Editing an antibody Fv against a YozE SAM-like domain

The target is a YozE SAM-like domain-containing protein from Gammaproteobacteria.

Target sequence: MNEKTERYADEMFPSDYESWRYCIEGKCGQSLTPEFLQARIAILGDPHHEESRRFASLYGEPWREQVLAWFQRAADEAR

Starting heavy and light chains, each numbered sequentially: VH: QVQLVQSGAEVKKPGASVKVSCKASGYDFTSYSINWMRQAPGQGLEWMGWIITYYGHTTYADKFQGRVTFTLDTSISTAYMELSRLRSDDTAVYYCARAIAFIFLGIFDYWGQGTLVTVSS VL: DVVMTQSPLSLPVTLGQPASISCRSSQSLLAPGGFQLLHWYLQKPGQSPQLLIYLASNRESGVPDRFSGSGSGTDFTLKISRVEAEDVGVYYCMQFISLPGTFGQGTKLEIK

Predicted structure:
Amino acid sequence: MNEKTERYADEMFPSDYESWRYCIEGKCGQSLTPEFLQARIAILGDPHHEESRRFASLYGEPWREQVLAWFQRAADEAR
Amino acid sequence: QVQLVQSGAEVKKPGASVKVSCKASGYDFTSYSINWMRQAPGQGLEWMGWIITYYGHTTYADKFQGRVTFTLDTSISTAYMELSRLRSDDTAVYYCARAIAFIFLGIFDYWGQGTLVTVSS
Amino acid sequence: DVVMTQSPLSLPVTLGQPASISCRSSQSLLAPGGFQLLHWYLQKPGQSPQLLIYLASNRESGVPDRFSGSGSGTDFTLKISRVEAEDVGVYYCMQFISLPGTFGQGTKLEIK
């Protein structure tokens, strides 16, 4: 039994880094590969990209920056 | 312009399967998940699950687990929903809708036109 | 599952008059960062649903400013300041703070 999986099972909005990882890996089924992480960092780190603007429009710049930092942390750990 | 175009109406007998298509255009298909909803005649909306178009990962509402399958053909920007072992209470209009992929789900900004599936005994 | 309860379920309104629709959730929709994960959709007769309000109070692009959303926690309201003929349809609130996402029963707005 995975205690972290059980803890985050119903949480859609990530409360911390581990919750965010579970949202991506568990709920979205997306492996945090270096290729995926770099693609997401490039997109969310570009304030002119359509997806980055849509994200910021919906959730605000502080939340976009937090999620970007989580992607960057995951990329650093995958090296 | 963003558009989601679904396949035409279907009439099925109980026990059969149905496969509904949802063809996307006007945006980067792999940047948005496809969510599936249904609406029985005279009833409200029900979320069935999603597929993350980047890698094809699926999440199904427990009610449909074991009977529904979501698939993709990314070469033609198309998502599919297949529902098996149909019952009369599966009669509904089925909708696809997009959302920003990877979290923050539930904001469905564009919807397909709907596909009526009738299951007659 | 989070239960979403709308009232009224039927809302006849005179053209040009205000309308108000209530939505209550069986648990708080407050997420980290202060977001209220409550959205409103309109389904006009014979059409698919369309997004009206997201995150409780933000109007989607193209939605007239006569529509406004408010509320927090478990109690949310959609208001139309002056009802027009094209506002006829069924209004749904929806939560996605937890799986499965769930909709309210719908409020049918009609011109009387």

All structures and binding effects described here are computed predictions, not laboratory measurements.

Q: The starting design is our first template, the best design so far. Do heavy I103F and I107K improve its fit to the target?

A: No, predicted binding worsens. In the template, these CDR-H3 isoleucines touch target P14 and Y59, respectively. The edited binder cannot be placed reliably, so crowding by the ring or burial of the lysine's charge are only guesses.

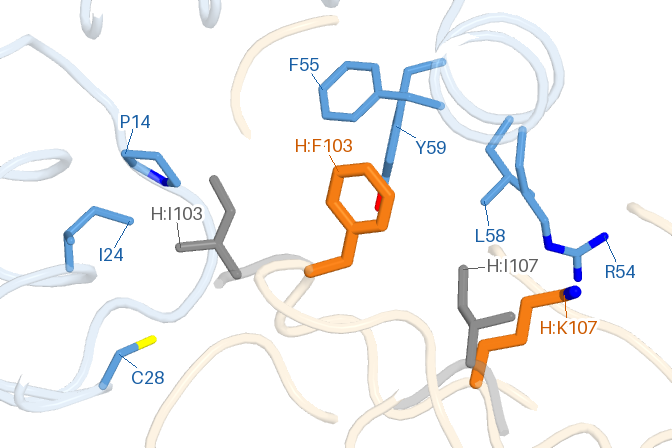
Heavy I103F and I107K near target P14 and Y59, with old side chains gray, new ones orange and target residues blue. Each close-up shows one of several predicted models, with close polar atoms joined by dashes; the text follows the consensus of the predictions, so the two can differ.

Q: Do heavy I100F and F104H leave binding better or worse than the template's?

A: Neither; modelled binding looks about equal. Heavy F100 adds target E51, L58 and Y59 to the isoleucine's contacts with R54 and F55, while heavy H104 only grazes target M12. Broader contact brings no net benefit, and the template stays.

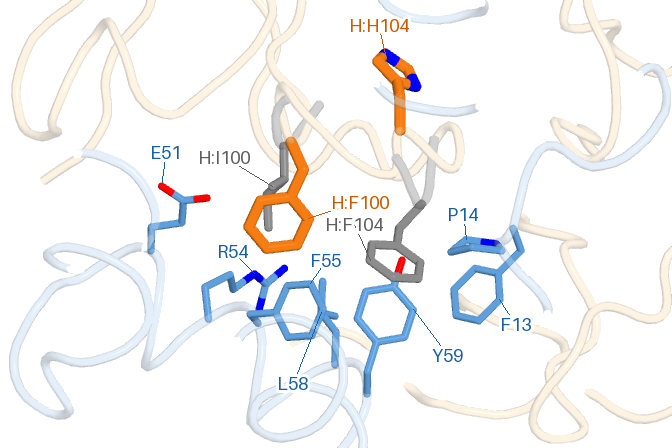
Heavy I100F and F104H with target E51, R54, F55, L58 and Y59.

Q: Does the design with light F35L and L99I lose or gain affinity?

A: Neither gain nor loss is predicted. Light L35 still meets target F13 and W63, and light I99 still meets target M12, suggesting that these hydrophobic contacts tolerate changes of shape. Neither edit is kept.

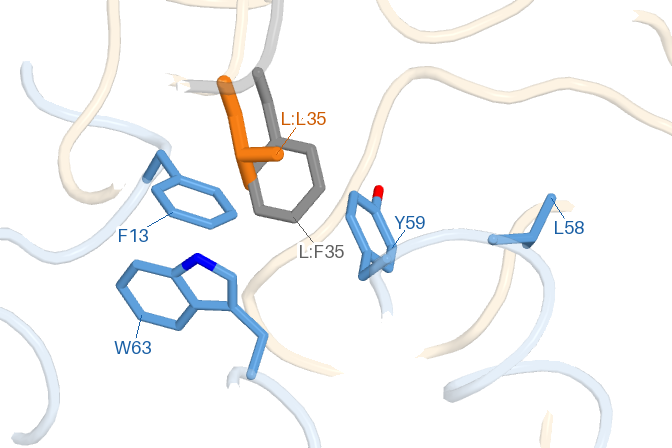
Light F35L beside target F13 and W63.

Q: Would you expect heavy F104L and light P32S to help the binder engage?

A: Yes, they should help, and this design becomes the template. Heavy F104 has no lasting contact, whereas leucine settles against target K27 and C28, perhaps fitting that helical surface better. Light S32 keeps the proline's contact with target S15 but loses F13. Either edit could be responsible.

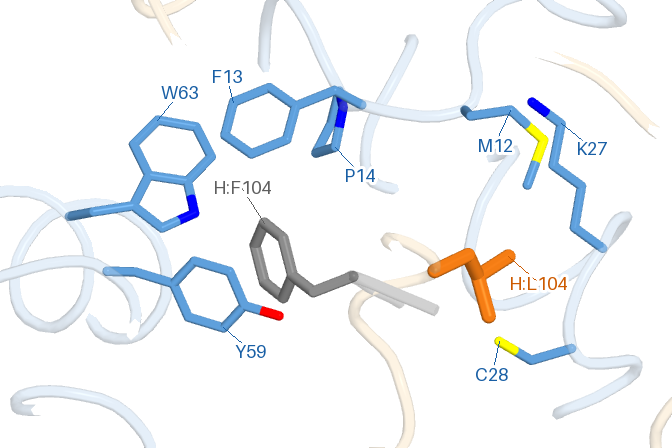
Heavy F104L with target M12, K27 and C28.

Q: With heavy F102L and D109A, does the binder become less sticky?

A: Yes, far less sticky in the prediction. The template's heavy F102 nestles among target I24, C28, Q30, F36 and R40, and heavy D109 forms a salt bridge with target R54. No trustworthy arrangement emerges after the edits, but leucine may underfill that pocket, and alanine cannot pair with a charge.

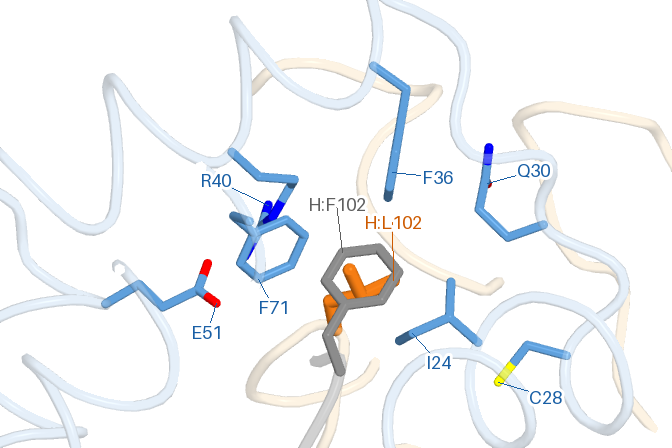
Heavy F102L among target I24, C28, Q30, F36 and R40.

Q: Do heavy R98S and L105W make the association less stable?

A: No, computed stability is about the same. Serine removes a positive charge near target R54. Tryptophan retains the leucine's contacts with target F13 and Y59, reaches P14 and hydrogen-bonds to the M12 backbone. These contacts do not explain the lack of gain, and the template stands.

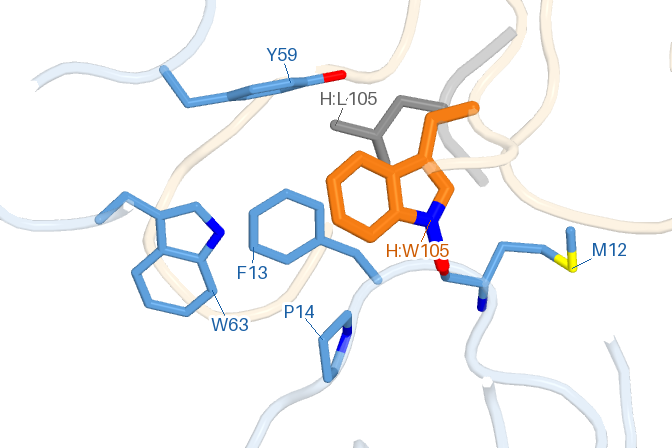
Heavy L105W with target M12, F13, P14 and Y59.

Q: Does light F35L alone improve complementarity?

A: No, predicted binding is essentially unchanged. Leucine holds on to target F13 but gives up Y59 and W63, so the ring's longer reach seems dispensable. The template keeps phenylalanine.

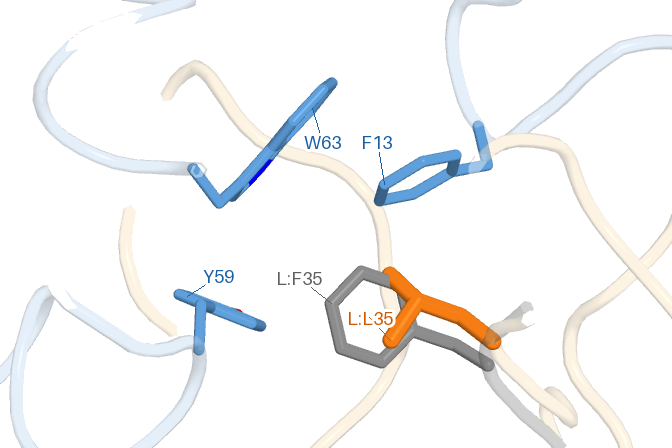
Light F35L near target F13, Y59 and W63.

Q: Does light F35Y leave binding better or worse?

A: Neither; it is modelled as about equal, and the edit is not kept. Tyrosine likewise retains only target F13, which all the side chains tried at this CDR-L1 position can cover.

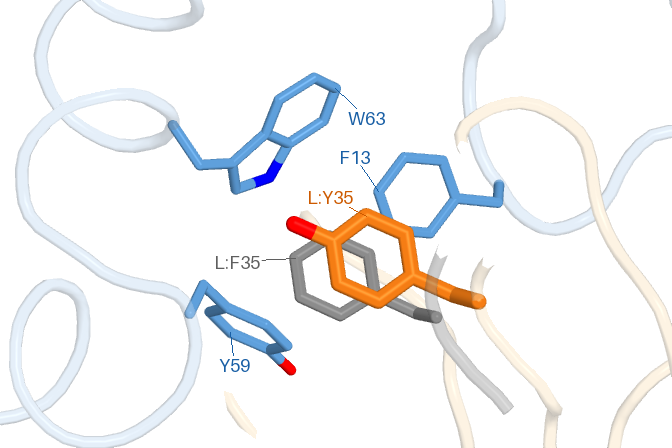
Light F35Y near target F13, Y59 and W63.

Q: Could you tell me whether heavy H57D with light Y54T loses or gains affinity?

A: It loses predicted affinity. Heavy D57 lacks the histidine's hydrogen bond to the target K27 backbone and trades contact with C28 for Q30. In the framework, light T54 loses the tyrosine's bond to the target S57 backbone and hardly reaches L58. Both replacements may be too short.

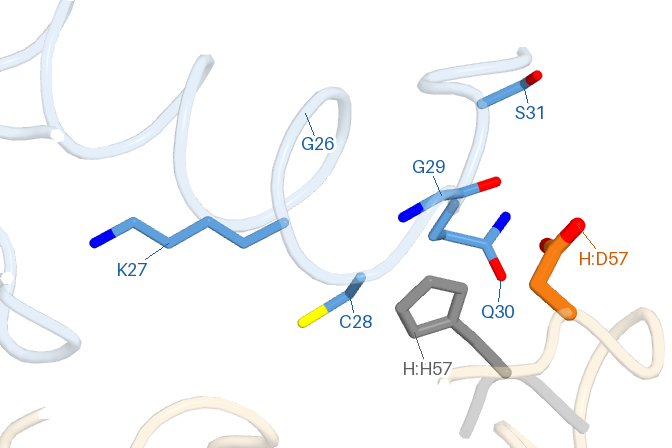
Heavy H57D beside target K27, C28, G29 and Q30.

Q: Would you expect heavy S31D and I100P to help engagement?

A: No, they should hinder it greatly. In the template, heavy S31 hydrogen-bonds to target E51, and heavy I100 rests against target E51, F55 and Y59. The new complex is too uncertain to interpret, though aspartate might repel E51 and proline might distort CDR-H3.

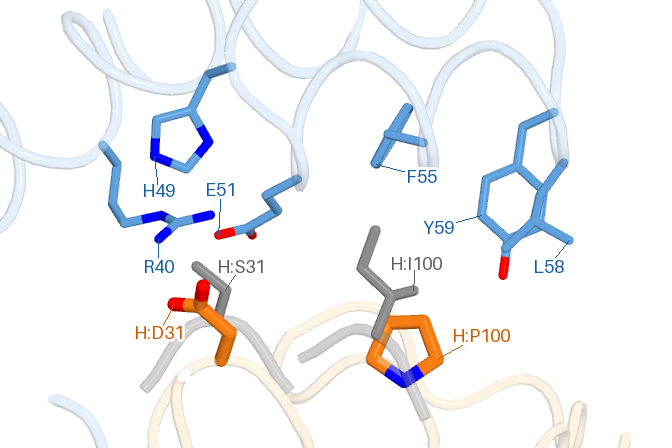
Heavy S31D and I100P with target E51, F55 and Y59.

Q: With heavy D28T and I100L, does the binder become less sticky?

A: No, it is predicted to become stickier, and both edits enter the template. Heavy D28 only brushes target H49, while threonine hydrogen-bonds to target E50; a neutral side chain plausibly suits that acidic neighbour better. Heavy L100 keeps target F55 and Y59 but leaves E51. The edits' separate shares are unknown.

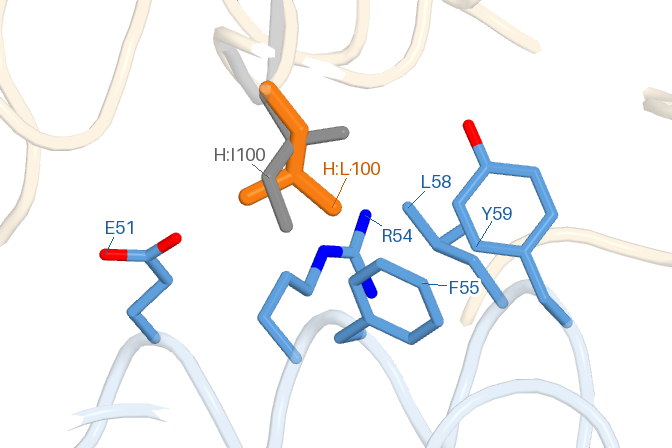
Heavy I100L with target E51, F55 and Y59.

Q: Does heavy Y55N make the association less stable?

A: No, the modelled association becomes more stable, and the edit is carried forward. Tyrosine simply leans on target Q30. Asparagine hydrogen-bonds to Q30 and to the backbone of target C28 and G29, so its small amide seems well matched to the polar groups where a helix ends.

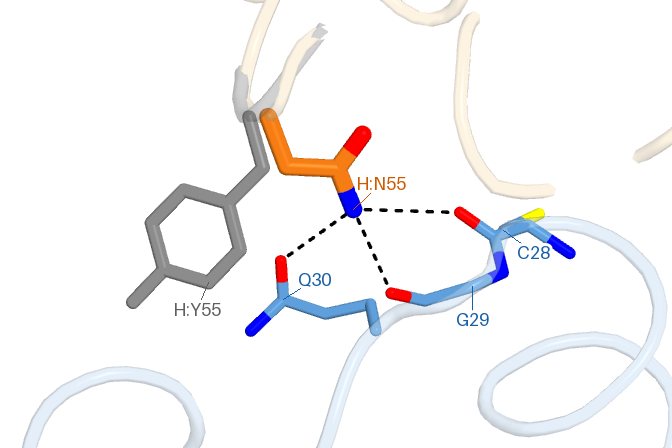
Heavy Y55N beside target C28, G29 and Q30.

Q: Do heavy L105A and I107L improve complementarity?

A: Yes, predicted binding improves, giving a new template. Heavy A105 still touches target F13 and Y59, heavy L107 keeps target L58 but leaves Y59, and light L37 regains contact with target F13. Relief of crowding is possible, but the contacts offer no clear explanation.

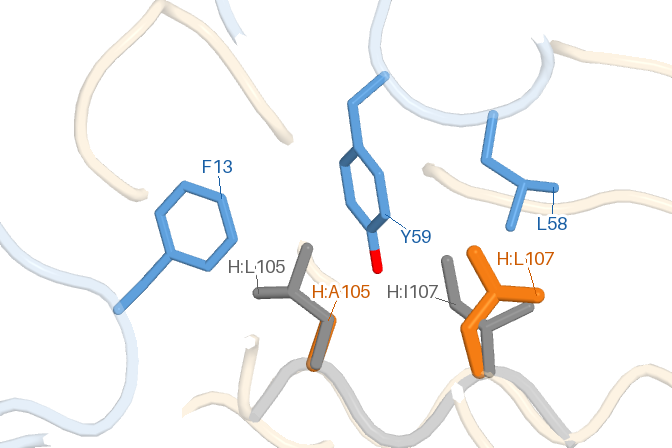
Heavy L105A and I107L with target F13, L58 and Y59.

Q: Do heavy D109Q and light A31L leave binding better or worse?

A: Far worse, by prediction. Heavy Q109 still touches target R54 but cannot form the salt bridge, and light E60 loses its own bridge to R54. Light L31 meets target F13 as alanine does. Lost charge pairing is the likelier cause, although the edits are not tried separately.

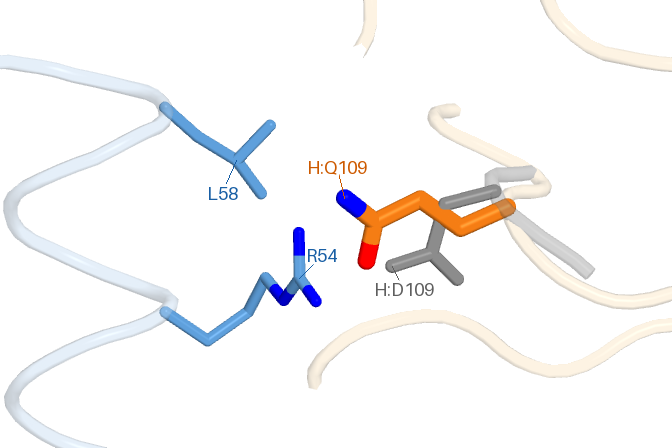
Heavy D109Q beside target R54 and L58.

Q: Does the heavy Y32Q design lose or gain affinity against the template?

A: It loses computed affinity. The tyrosine lies against target E50 and R54, whereas glutamine finds no lasting partner, and neighbouring heavy S31 loses its packing against target E51. A broad ring probably supports these long charged side chains better than a flexible amide.

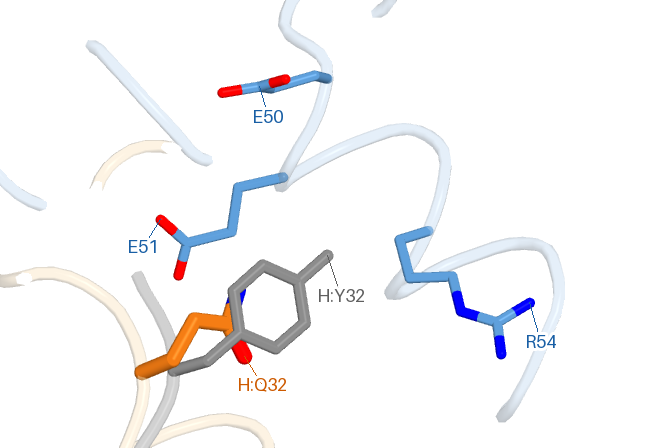
Heavy Y32Q with target E50, E51 and R54.

Q: Would you expect heavy I52L and R98K to help the binder engage?

A: No, they should hinder it, so the template stays. Heavy L52 touches target C28 as isoleucine does. Heavy R98 sits near the like charge of target R54, while lysine makes no persistent contact. These contacts leave the loss unexplained.

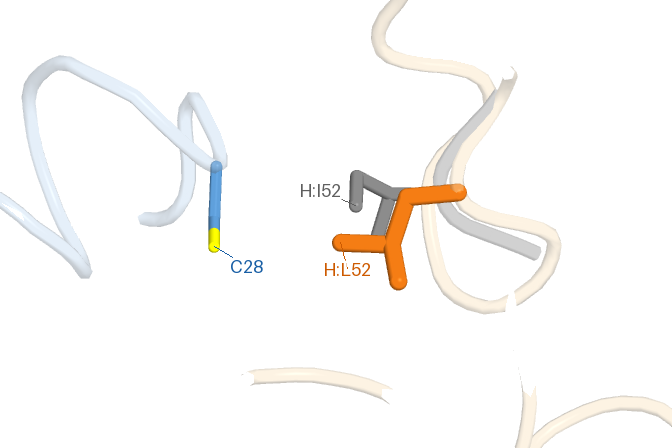
Heavy I52L beside target C28.

The best design carries heavy D28T, Y55N, I100L, F104L, L105A and I107L with light P32S, and is predicted to bind far better than the start.

Final sequences: VH: QVQLVQSGAEVKKPGASVKVSCKASGYTFTSYSINWMRQAPGQGLEWMGWIITYNGHTTYADKFQGRVTFTLDTSISTAYMELSRLRSDDTAVYYCARALAFILAGLFDYWGQGTLVTVSS VL: DVVMTQSPLSLPVTLGQPASISCRSSQSLLASGGFQLLHWYLQKPGQSPQLLIYLASNRESGVPDRFSGSGSGTDFTLKISRVEAEDVGVYYCMQFISLPGTFGQGTKLEIK

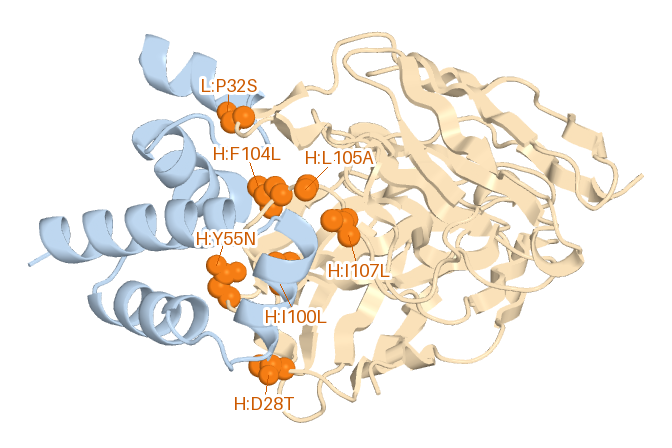
The final complex, with the target pale blue, the binder pale orange and side chains that differ from the start as orange spheres.

Against this target, the predictions favor a hydrophobic CDR-H3: an aromatic heavy F102 among target I24, F36 and R40, aliphatic residues at heavy 100, 103 and 107 along target F55, L58 and Y59, and leucine at heavy 104 against target K27 and C28. Alanine suffices at heavy 105, and light 35 accepts leucine, phenylalanine or tyrosine over target F13.

Around this core, they favor acidic heavy D109 and light E60 paired with target R54, a ring at heavy 32, and hydrogen-bonding heavy N55 and H57 along target K27 to Q30. They argue against neutralizing heavy 109, shrinking heavy 102 or light 54, and introducing aspartate at heavy 31 or 57, proline at heavy 100 or lysine at heavy 107. Most of these preferences rest on paired edits; those for asparagine at heavy 55 and tyrosine at heavy 32 have the most direct support.